# Side-chain replacements in a minibinder against a Geobacillus cytosolic protein

The target is a cytosolic protein from an unclassified Geobacillus, or possibly one domain of it.

Target sequence: MEEQLLQFLADEPKWVVRALKLEVEKLERIHHRSDTETWAKIEELVHENSMRYFSFEDGKMFIEVASRLLKDVE

Starting binder sequence: HHHRRRLLLAELRALLQQHKEQIEAMRARHAAKGKPPPSPDYVMIYDFPEAVQAVRVLIALEEEEEEEEEEEE

Modelled complex:
Amino acid sequence: MEEQLLQFLADEPKWVVRALKLEVEKLERIHHRSDTETWAKIEELVHENSMRYFSFEDGKMFIEVASRLLKDVE
Amino acid sequence: HHHRRRLLLAELRALLQQHKEQIEAMRARHAAKGKPPPSPDYVMIYDFPEAVQAVRVLIALEEEEEEEEEEEE
């Protein structure tokens, strides 16, 4: 995941990267309050688009890596 | 009430369509630069922000359904 996020930061338009930062912050708040019901809905939506399941624990890792890598983005 | 529900459903459909178009645009940008197609893990980085936006609309739809049930009886 970290390798893919580094590629994303390098290759995508800056406005896309800034939008990701904002939505990751929202996602972190959902995860922090342990709102597993809201998380399950997010998982279902992601699965419909990507054909993948992304567990609550995998989401924690994504949020931690993304928050660290996006920290310096405006 | 049923008007608000229809508006929320339309918003959800628009968000999902906008997301599909955003993914297609990203793939086109990569192809125009001669890059290989992005991996599913890379695509998922786009999927999470959309899911966060869409989940808010889903919660509002559930609230509208609960209010309608309370008003019936």
């Amino acid at each position: 995941m970290e390798e893919q996020l580094l590629q994303f930061l390098a290759d995508e338009p800056k406005w896309v990267v800034r939008a990701l930062k904002l939505e990751v912050e929202k996602l972190e708040r959902i995860h922090h309050r342990s709102d597993t019901e809201t998380w399950a809905k997010i998982e279902e939506l992601v699965h419909e688009n990507s054909m993948r399941y992304f567990s609550f624990e995998d989401g924690k890792m994504f949020i931690e890596v993304a928050s660290r890598l996006l920290k310096d983005v405006e | 009430h049923h008007h608000r529900r229809r508006l929320l459903l339309a918003e959800l459909r628009a968000l999902l369509q906008q997301h599909k178009e955003q993914i297609e645009a990203m793939r086109a940008r990569h192809a125009a630069k001669g890059k290989p197609p992005p991996s599913p893990d890379y695509v998922m980085i786009y999927d999470f922000p959309e899911a966060v936006q869409a989940v808010r609309v889903l919660i509002a739809l559930e609230e509208e359904e609960e209010e309608e049930e309370e008003e019936e009886e």

All structures and outcomes described here are computed predictions, and none has been checked by experiment.

1. The first design makes the replacements F48I, A54Q and I59A in the binder's second helix. Phe48 originally rests against the target's Leu27, Ile42, Val46, Phe54 and Phe62, while Ala54 and Ile59 graze target Leu45 and Thr38. In this variant, the predicted interaction with the target is greatly strengthened, and all three replacements are carried forward. Ile48 keeps only the aromatic partners, and binder Gln22 and Gln53 now meet target Trp15 and Glu23. The smaller isoleucine may let the helix settle better, although its contribution is not isolated.

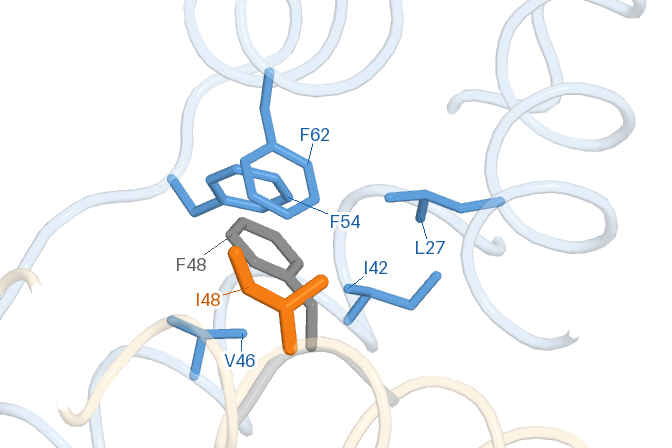
F48I beside target Leu27, Ile42, Val46, Phe54 and Phe62, with the old side chain gray, the new one orange and target residues blue. Each close-up shows one of several predicted models, with close polar atoms joined by dashes; the text goes by what most predictions agree on, which may be fewer bonds.

2. P40D and V52R alter second-helix residues that lie against the target, Pro40 at Arg52 and Val52 at Lys26 and Leu27. With these replacements, predicted binding holds about steady, and neither is kept. The binder's new arginine forms a salt bridge with target Glu23 and reaches Ile30 and Ile42, but its closeness to the positively charged Lys26 may cancel the benefit.

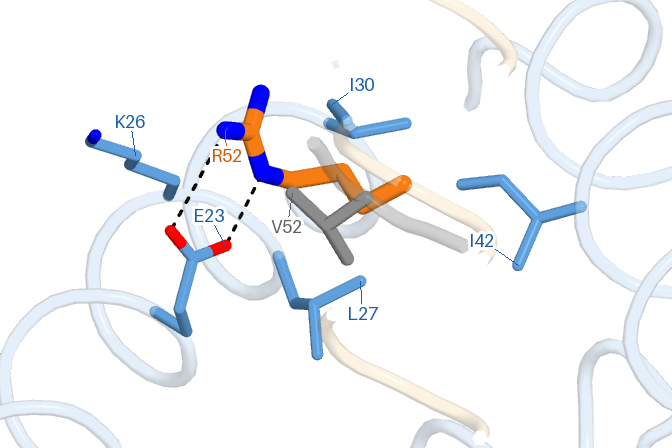
V52R with target Glu23, Lys26, Leu27, Ile30 and Ile42.

3. P40L, Y46L and A51L place leucines along the second helix. Binder Pro40 touches target Arg52, Ala51 meets Ile42 and Leu45, and Tyr46 lies against Phe8, Glu12 and Val16, hydrogen-bonding to the glutamate. Compared with the best design so far, this variant's predicted binding is judged far worse. No reliable bound arrangement emerges, so its contacts are unknown. Leucine cannot supply the tyrosine's hydrogen bond and might crowd the space around position 51.

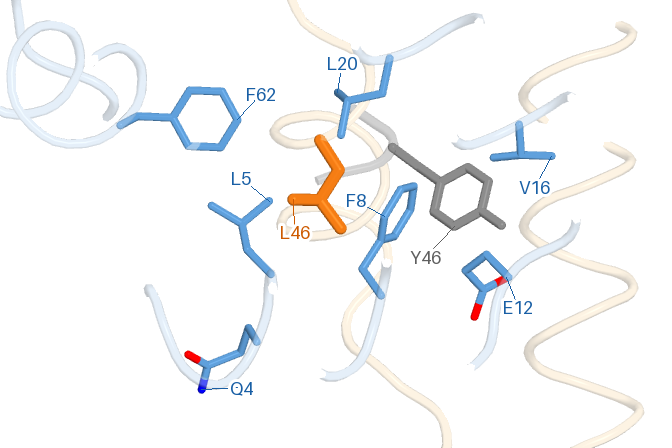
Y46L, laid onto the earlier design's pose, with target residues including Phe8, Glu12 and Val16.

4. K35E changes the binder's loop, and D47S and E62Q its second helix. Lys35 and Glu62 form salt bridges with target Asp11 and Lys41, and Asp47 touches target Asn49. The binder with these replacements is expected to bind far less avidly than the best design so far. Both bridges disappear, as does the hydrogen bond from binder His30 to target Glu12, and Ser47 only brushes Asn49. The lost charge pairing is a plausible cause.

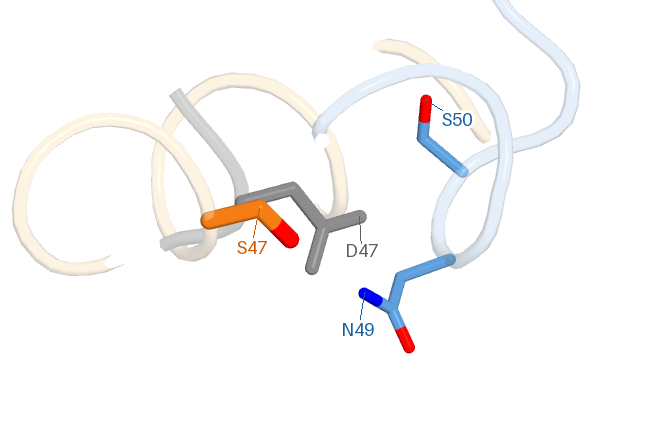
D47S beside target Asn49 and Ser50.

5. Y42R, E50Y and V52N all fall in the second helix. Binder Tyr42 contacts target Gln4, Gln7 and Phe8 and hydrogen-bonds to Glu12; Glu50 grazes target Asn49, and Val52 meets Lys26 and Leu27. Following these replacements, the binder is predicted to bind more weakly. Arg42 retains target Phe8 and pairs with Asp11 and Glu12, while Asn52 hydrogen-bonds to target Glu23. These polar gains apparently fail to repay the lost packing.

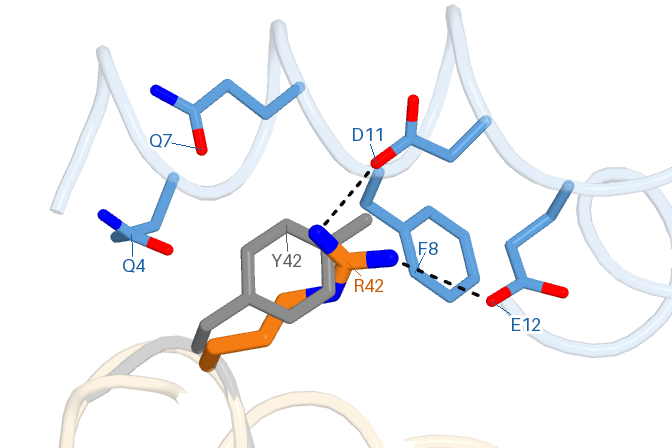
Y42R with target Gln4, Gln7, Phe8, Asp11 and Glu12.

6. M26Y and H30N in the first helix accompany I48V in the second. Binder Met26 skims target Glu12, His30 hydrogen-bonds to it, and Ile48 sits against target Phe54 and Phe62. In this variant, the modelled interaction is greatly weakened, and the binder cannot be placed with confidence. Valine may be too short for the aromatic patch, or the first-helix changes may disturb the Glu12 site, but there are no contacts to decide between these readings.

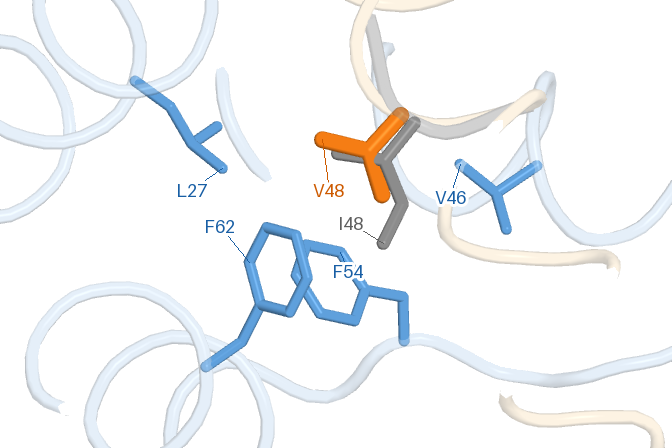
I48V with target Leu27, Val46, Phe54 and Phe62.

7. K35M in the loop joins D41W and V55I in the second helix. Binder Lys35 pairs with target Asp11, Asp41 touches Gln4 and pairs with Arg52, and Val55 lies among target Thr38, Lys41 and Ile42. With these replacements, predicted binding weakens sharply. Trp41 leans on target Met1 and Arg52, and Ile55 exchanges Thr38 for Leu45. Neither methionine nor tryptophan can form a salt bridge, which probably matters more than the added hydrophobic surface.

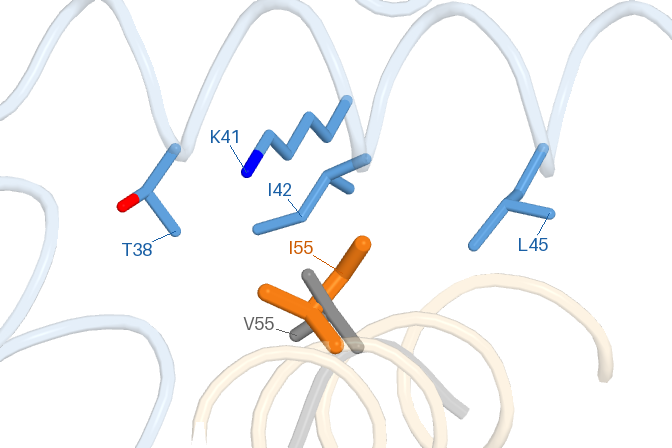
V55I among target Thr38, Lys41, Ile42 and Leu45.

8. D47V and A51P change the second helix where Asp47 touches target Asn49 and Ala51 touches target Ile42 and Leu45. Set against the best design so far, the variant's computed binding is judged far worse. Both new residues keep those partners and add target Val46, so their contacts do not explain the result. Proline lacks a backbone amide hydrogen and may distort the helix.

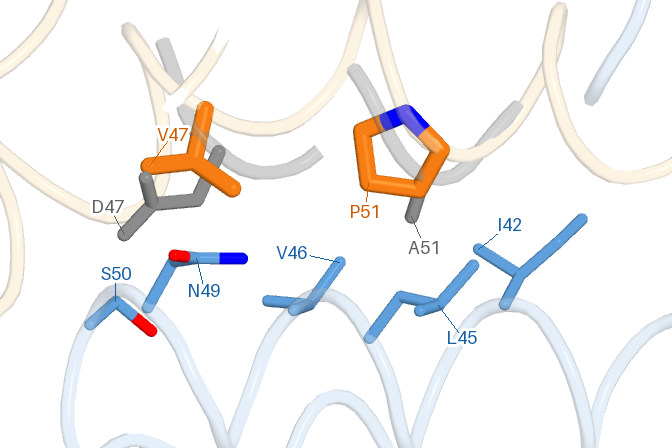
A51P and D47V with target Ile42, Leu45, Val46, Asn49 and Ser50.

9. L9E replaces a first-helix leucine that has no lasting target contact, and P49A a second-helix proline lying against target Leu20 and Glu23. This binder is expected to bind more avidly than the best design so far, and both replacements are retained. Ala49 touches only Glu23, which binder Val52 now also reaches, and binder Lys33 hydrogen-bonds to the backbone of target Asp11. Alanine probably supports a more regular helix, though L9E may contribute too.

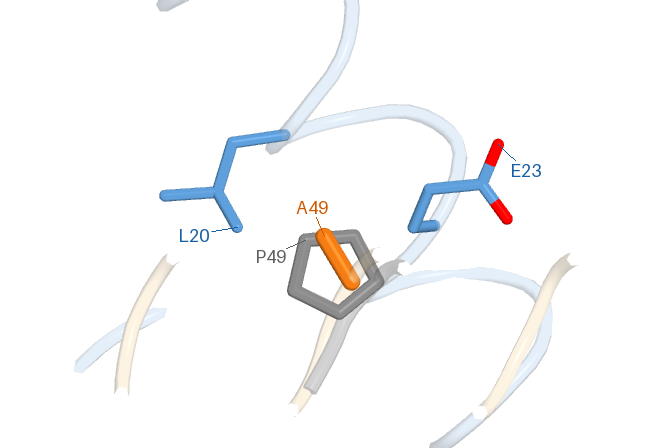
P49A beside target Leu20 and Glu23.

10. E11R in the first helix and R56L in the second change binder residues that make no consistent contact with the target. Following these replacements, the binder is predicted to bind about as strongly as before, and neither is adopted. Leu56 reaches target Lys26, while binder Ala51 loses target Ile42. Both replaced positions seem peripheral to the interface.

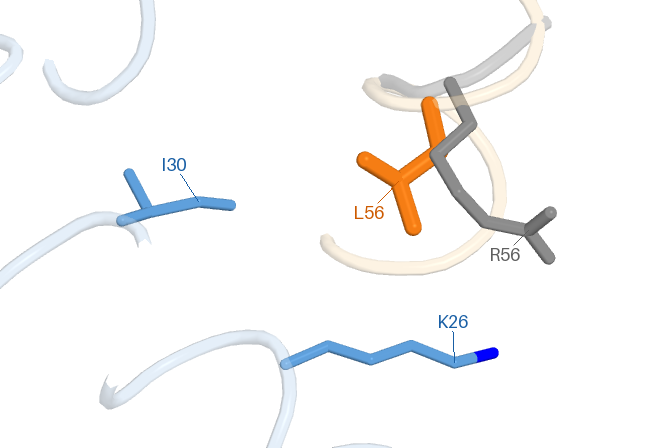
R56L with target Lys26 and Ile30.

11. M44Q and D47S affect the second helix, where Met44 lies against target Val46, Arg52 and Phe54, and Asp47 against target Asn49. In this variant, the predicted interaction is weakened. Both new residues touch target Ser50, and Gln44 hydrogen-bonds to it, but the glutamine gives up Arg52 and Phe54. A polar amide seems a poor substitute for methionine on this largely hydrophobic surface.

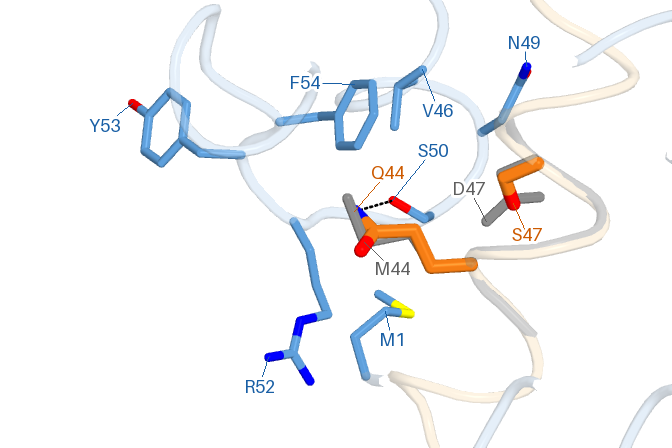
M44Q and D47S with target residues including Val46, Asn49, Ser50, Arg52 and Phe54.

12. R29N in the first helix comes with P40W and M44D in the second. Binder Arg29 pairs with target Glu12 and touches Pro13, Pro40 grazes target Arg52, and Met44 covers Val46, Arg52 and Phe54. With these replacements, modelled binding weakens greatly. Target Arg52 gains a backbone hydrogen bond from Trp40 and a salt bridge from Asp44, but loses its bridge to binder Asp41. That exchange probably cannot offset the loss of methionine packing and of the Arg29 bridge.

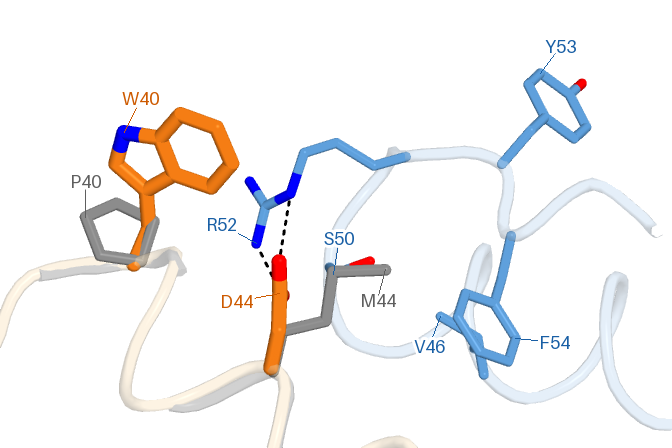
M44D and P40W with target Val46, Ser50, Arg52, Tyr53 and Phe54.

13. I45M, A49I and V55P run along the second helix. Binder Ile45 nestles among target Met1, Gln4, Leu5, Phe8 and Leu20, Ala49 touches Glu23, and Val55 meets Thr38, Lys41 and Ile42. Compared with the best design so far, the variant's predicted binding is judged worse. Met45 trades target Met1 and Leu20 for Phe62, and Ile49 adds Ala19 and Leu20. Pro55 makes no stable contact, and binder Glu62 loses its bridge to target Lys41, suggesting that proline disrupts this stretch of helix.

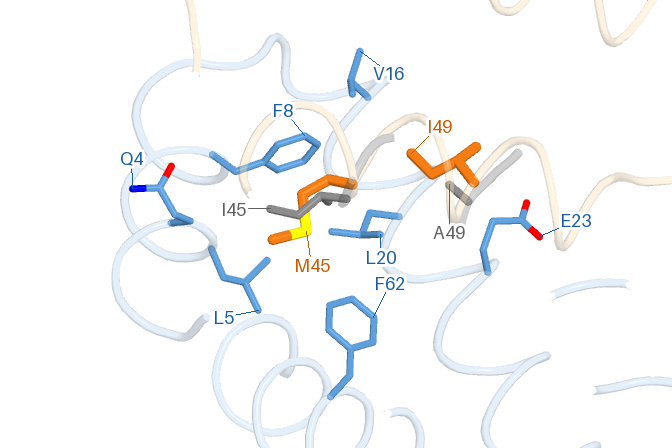
I45M and A49I with target Gln4, Leu5, Phe8, Val16, Leu20, Glu23 and Phe62.

14. Y42Q and I48L alter the second helix, where Tyr42 contacts target Gln4, Gln7, Phe8 and Glu12, and Ile48 contacts target Phe54 and Phe62. This binder is expected to bind far less avidly than the best design so far. Leu48 adds target Leu27 and Val46, but Gln42 keeps only Gln7, and target Glu12 loses its hydrogen bonds from binder positions 30 and 42. The missing tyrosine is a likely cause, although leucine's different shape may also matter.

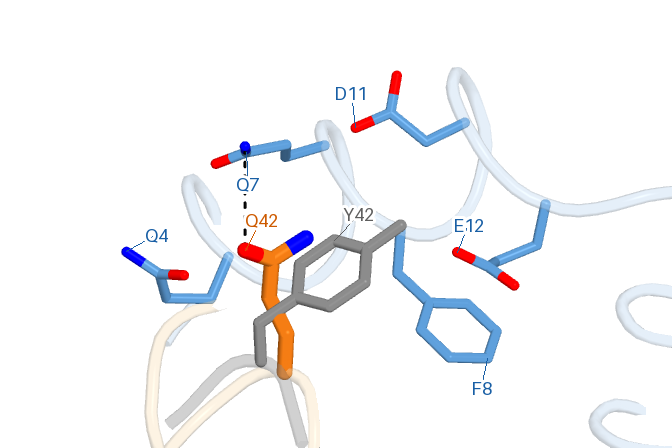
Y42Q with target Gln4, Gln7, Phe8, Asp11 and Glu12.

15. R29V and D41Y replace a charged residue in each binder helix. Arg29 pairs with target Glu12 and touches Pro13, while Asp41 pairs with target Arg52 and touches Gln4. Following these replacements, the binder is predicted to bind more weakly. Val29 has no persistent partner, and Tyr41 merely brushes Gln4. The missing salt bridges offer the simplest explanation.

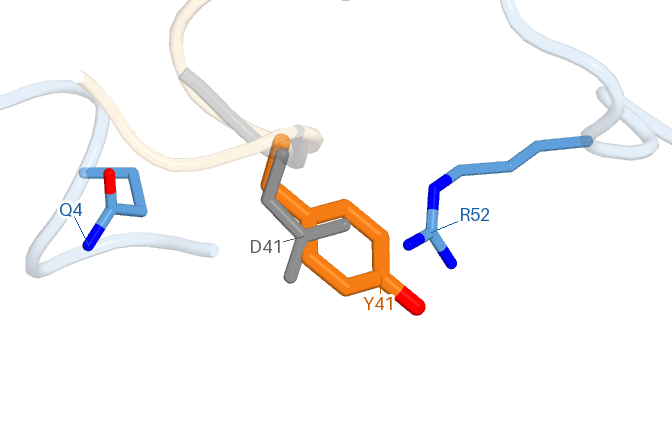
D41Y beside target Gln4 and Arg52.

16. L16K in the first helix is combined with D47H and E50A in the second. Of the old residues, only Asp47 steadily touches the target, at Asn49. In this variant, the predicted interaction is strengthened, and all three replacements are carried forward. Lys16 forms a salt bridge with target Glu48, His47 lies against target Asn49 and Ser50, and Ala50 stays out of contact. Adding a positive charge and removing negative ones may suit the surface around Glu48, but no single replacement can be credited.

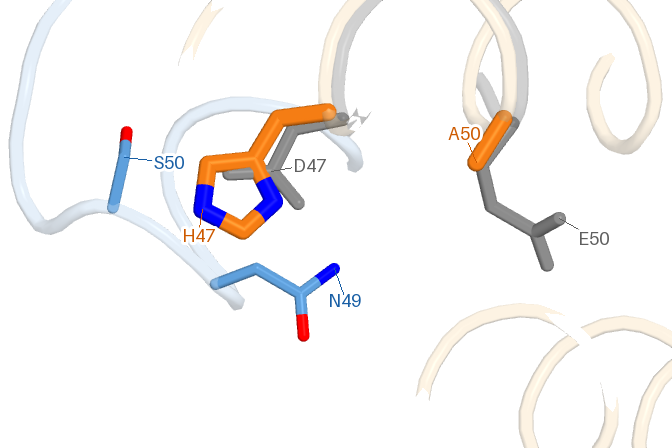
D47H and E50A with target Asn49 and Ser50.

17. Q22L changes a first-helix residue that grazes target Trp15, and I45W a second-helix residue surrounded by target Met1, Gln4, Leu5, Phe8 and Leu20. With these replacements, predicted binding weakens. Leu22 rests on Trp15, and Trp45 extends to target Phe62 and Ala66, but binder Met44 and Ile48 both lose target Phe54. The bulky indole may push its neighbours out of place.

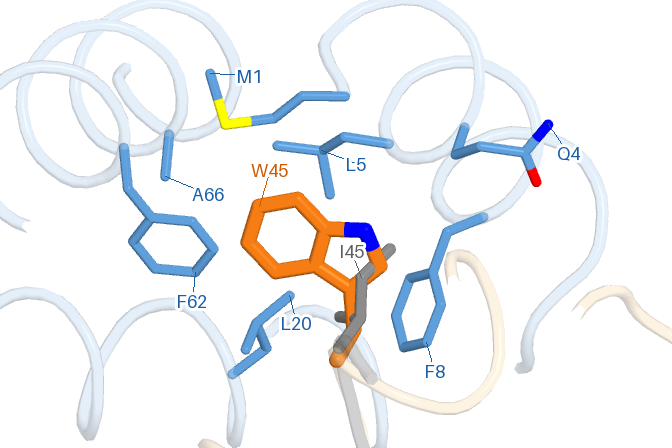
I45W among target Met1, Gln4, Leu5, Phe8, Leu20, Phe62 and Ala66.

18. M26Y in the first helix accompanies D41E and Y42E in the second. Binder Met26 skims target Glu12, Asp41 engages Gln4 and Arg52, and Tyr42 contacts Gln7, Phe8 and Glu12. Against the best design so far, this variant's computed binding is judged worse. Glu41 preserves the aspartate's contacts and Tyr26 leans on target Glu12, but Glu42 touches only Gln4. Exchanging the ring and its hydrogen bond for a negative charge near Glu12 probably accounts for the decline.

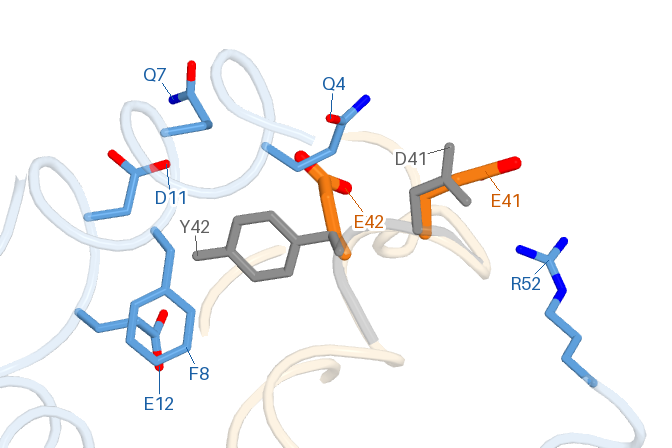
Y42E and D41E with target Gln4, Gln7, Phe8, Asp11, Glu12 and Arg52.

The best design overall is design 16, which carries L9E, L16K, D47H, F48I, P49A, E50A, A54Q and I59A. It is predicted to bind far better than the starting binder, and its interface is modelled with confidence.

Final binder sequence: HHHRRRLLEAELRALKQQHKEQIEAMRARHAAKGKPPPSPDYVMIYHIAAAVQQVRVLAALEEEEEEEEEEEE

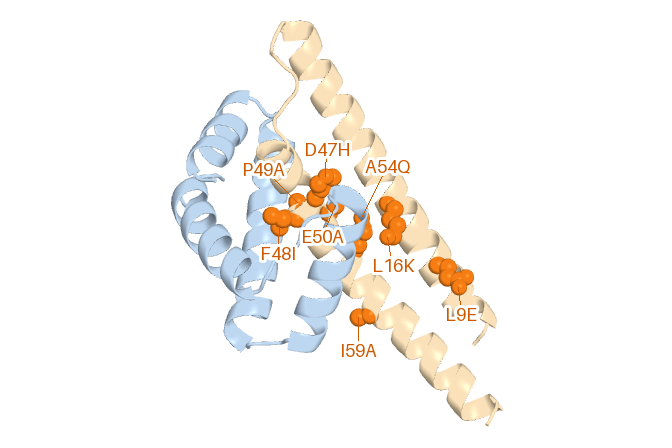
The whole final complex, with the target pale blue, the binder pale orange and side chains that differ from the start as orange spheres.

The predictions favor a binder whose second helix presents moderately sized hydrophobic side chains: Met44 toward target Val46 and Phe54, Ile45 toward target Leu5, Phe8 and Leu20, and Ile48 toward target Phe54 and Phe62. Binder Val52 and Val55 continue this face. Tyrosines are favored at binder positions 42 and 46, where they combine ring packing against target Phe8 with hydrogen bonds to Glu12, which binder His30 also engages.

Around this core, the predictions favor complementary charges, with binder Lys16, Arg29, Lys35, Asp41 and Glu62 facing target Glu48, Glu12, Asp11, Arg52 and Lys41, respectively. Histidine at binder position 47 and alanine at 49 and 50 also belong to the favored designs. Because replacements come in groups, each preference remains an inference. On that basis, the changes to avoid in the binder are prolines in the middle of the second helix, polar residues at 44, tryptophan at 45, removal of either tyrosine, and trading salt bridges for hydrophobic bulk.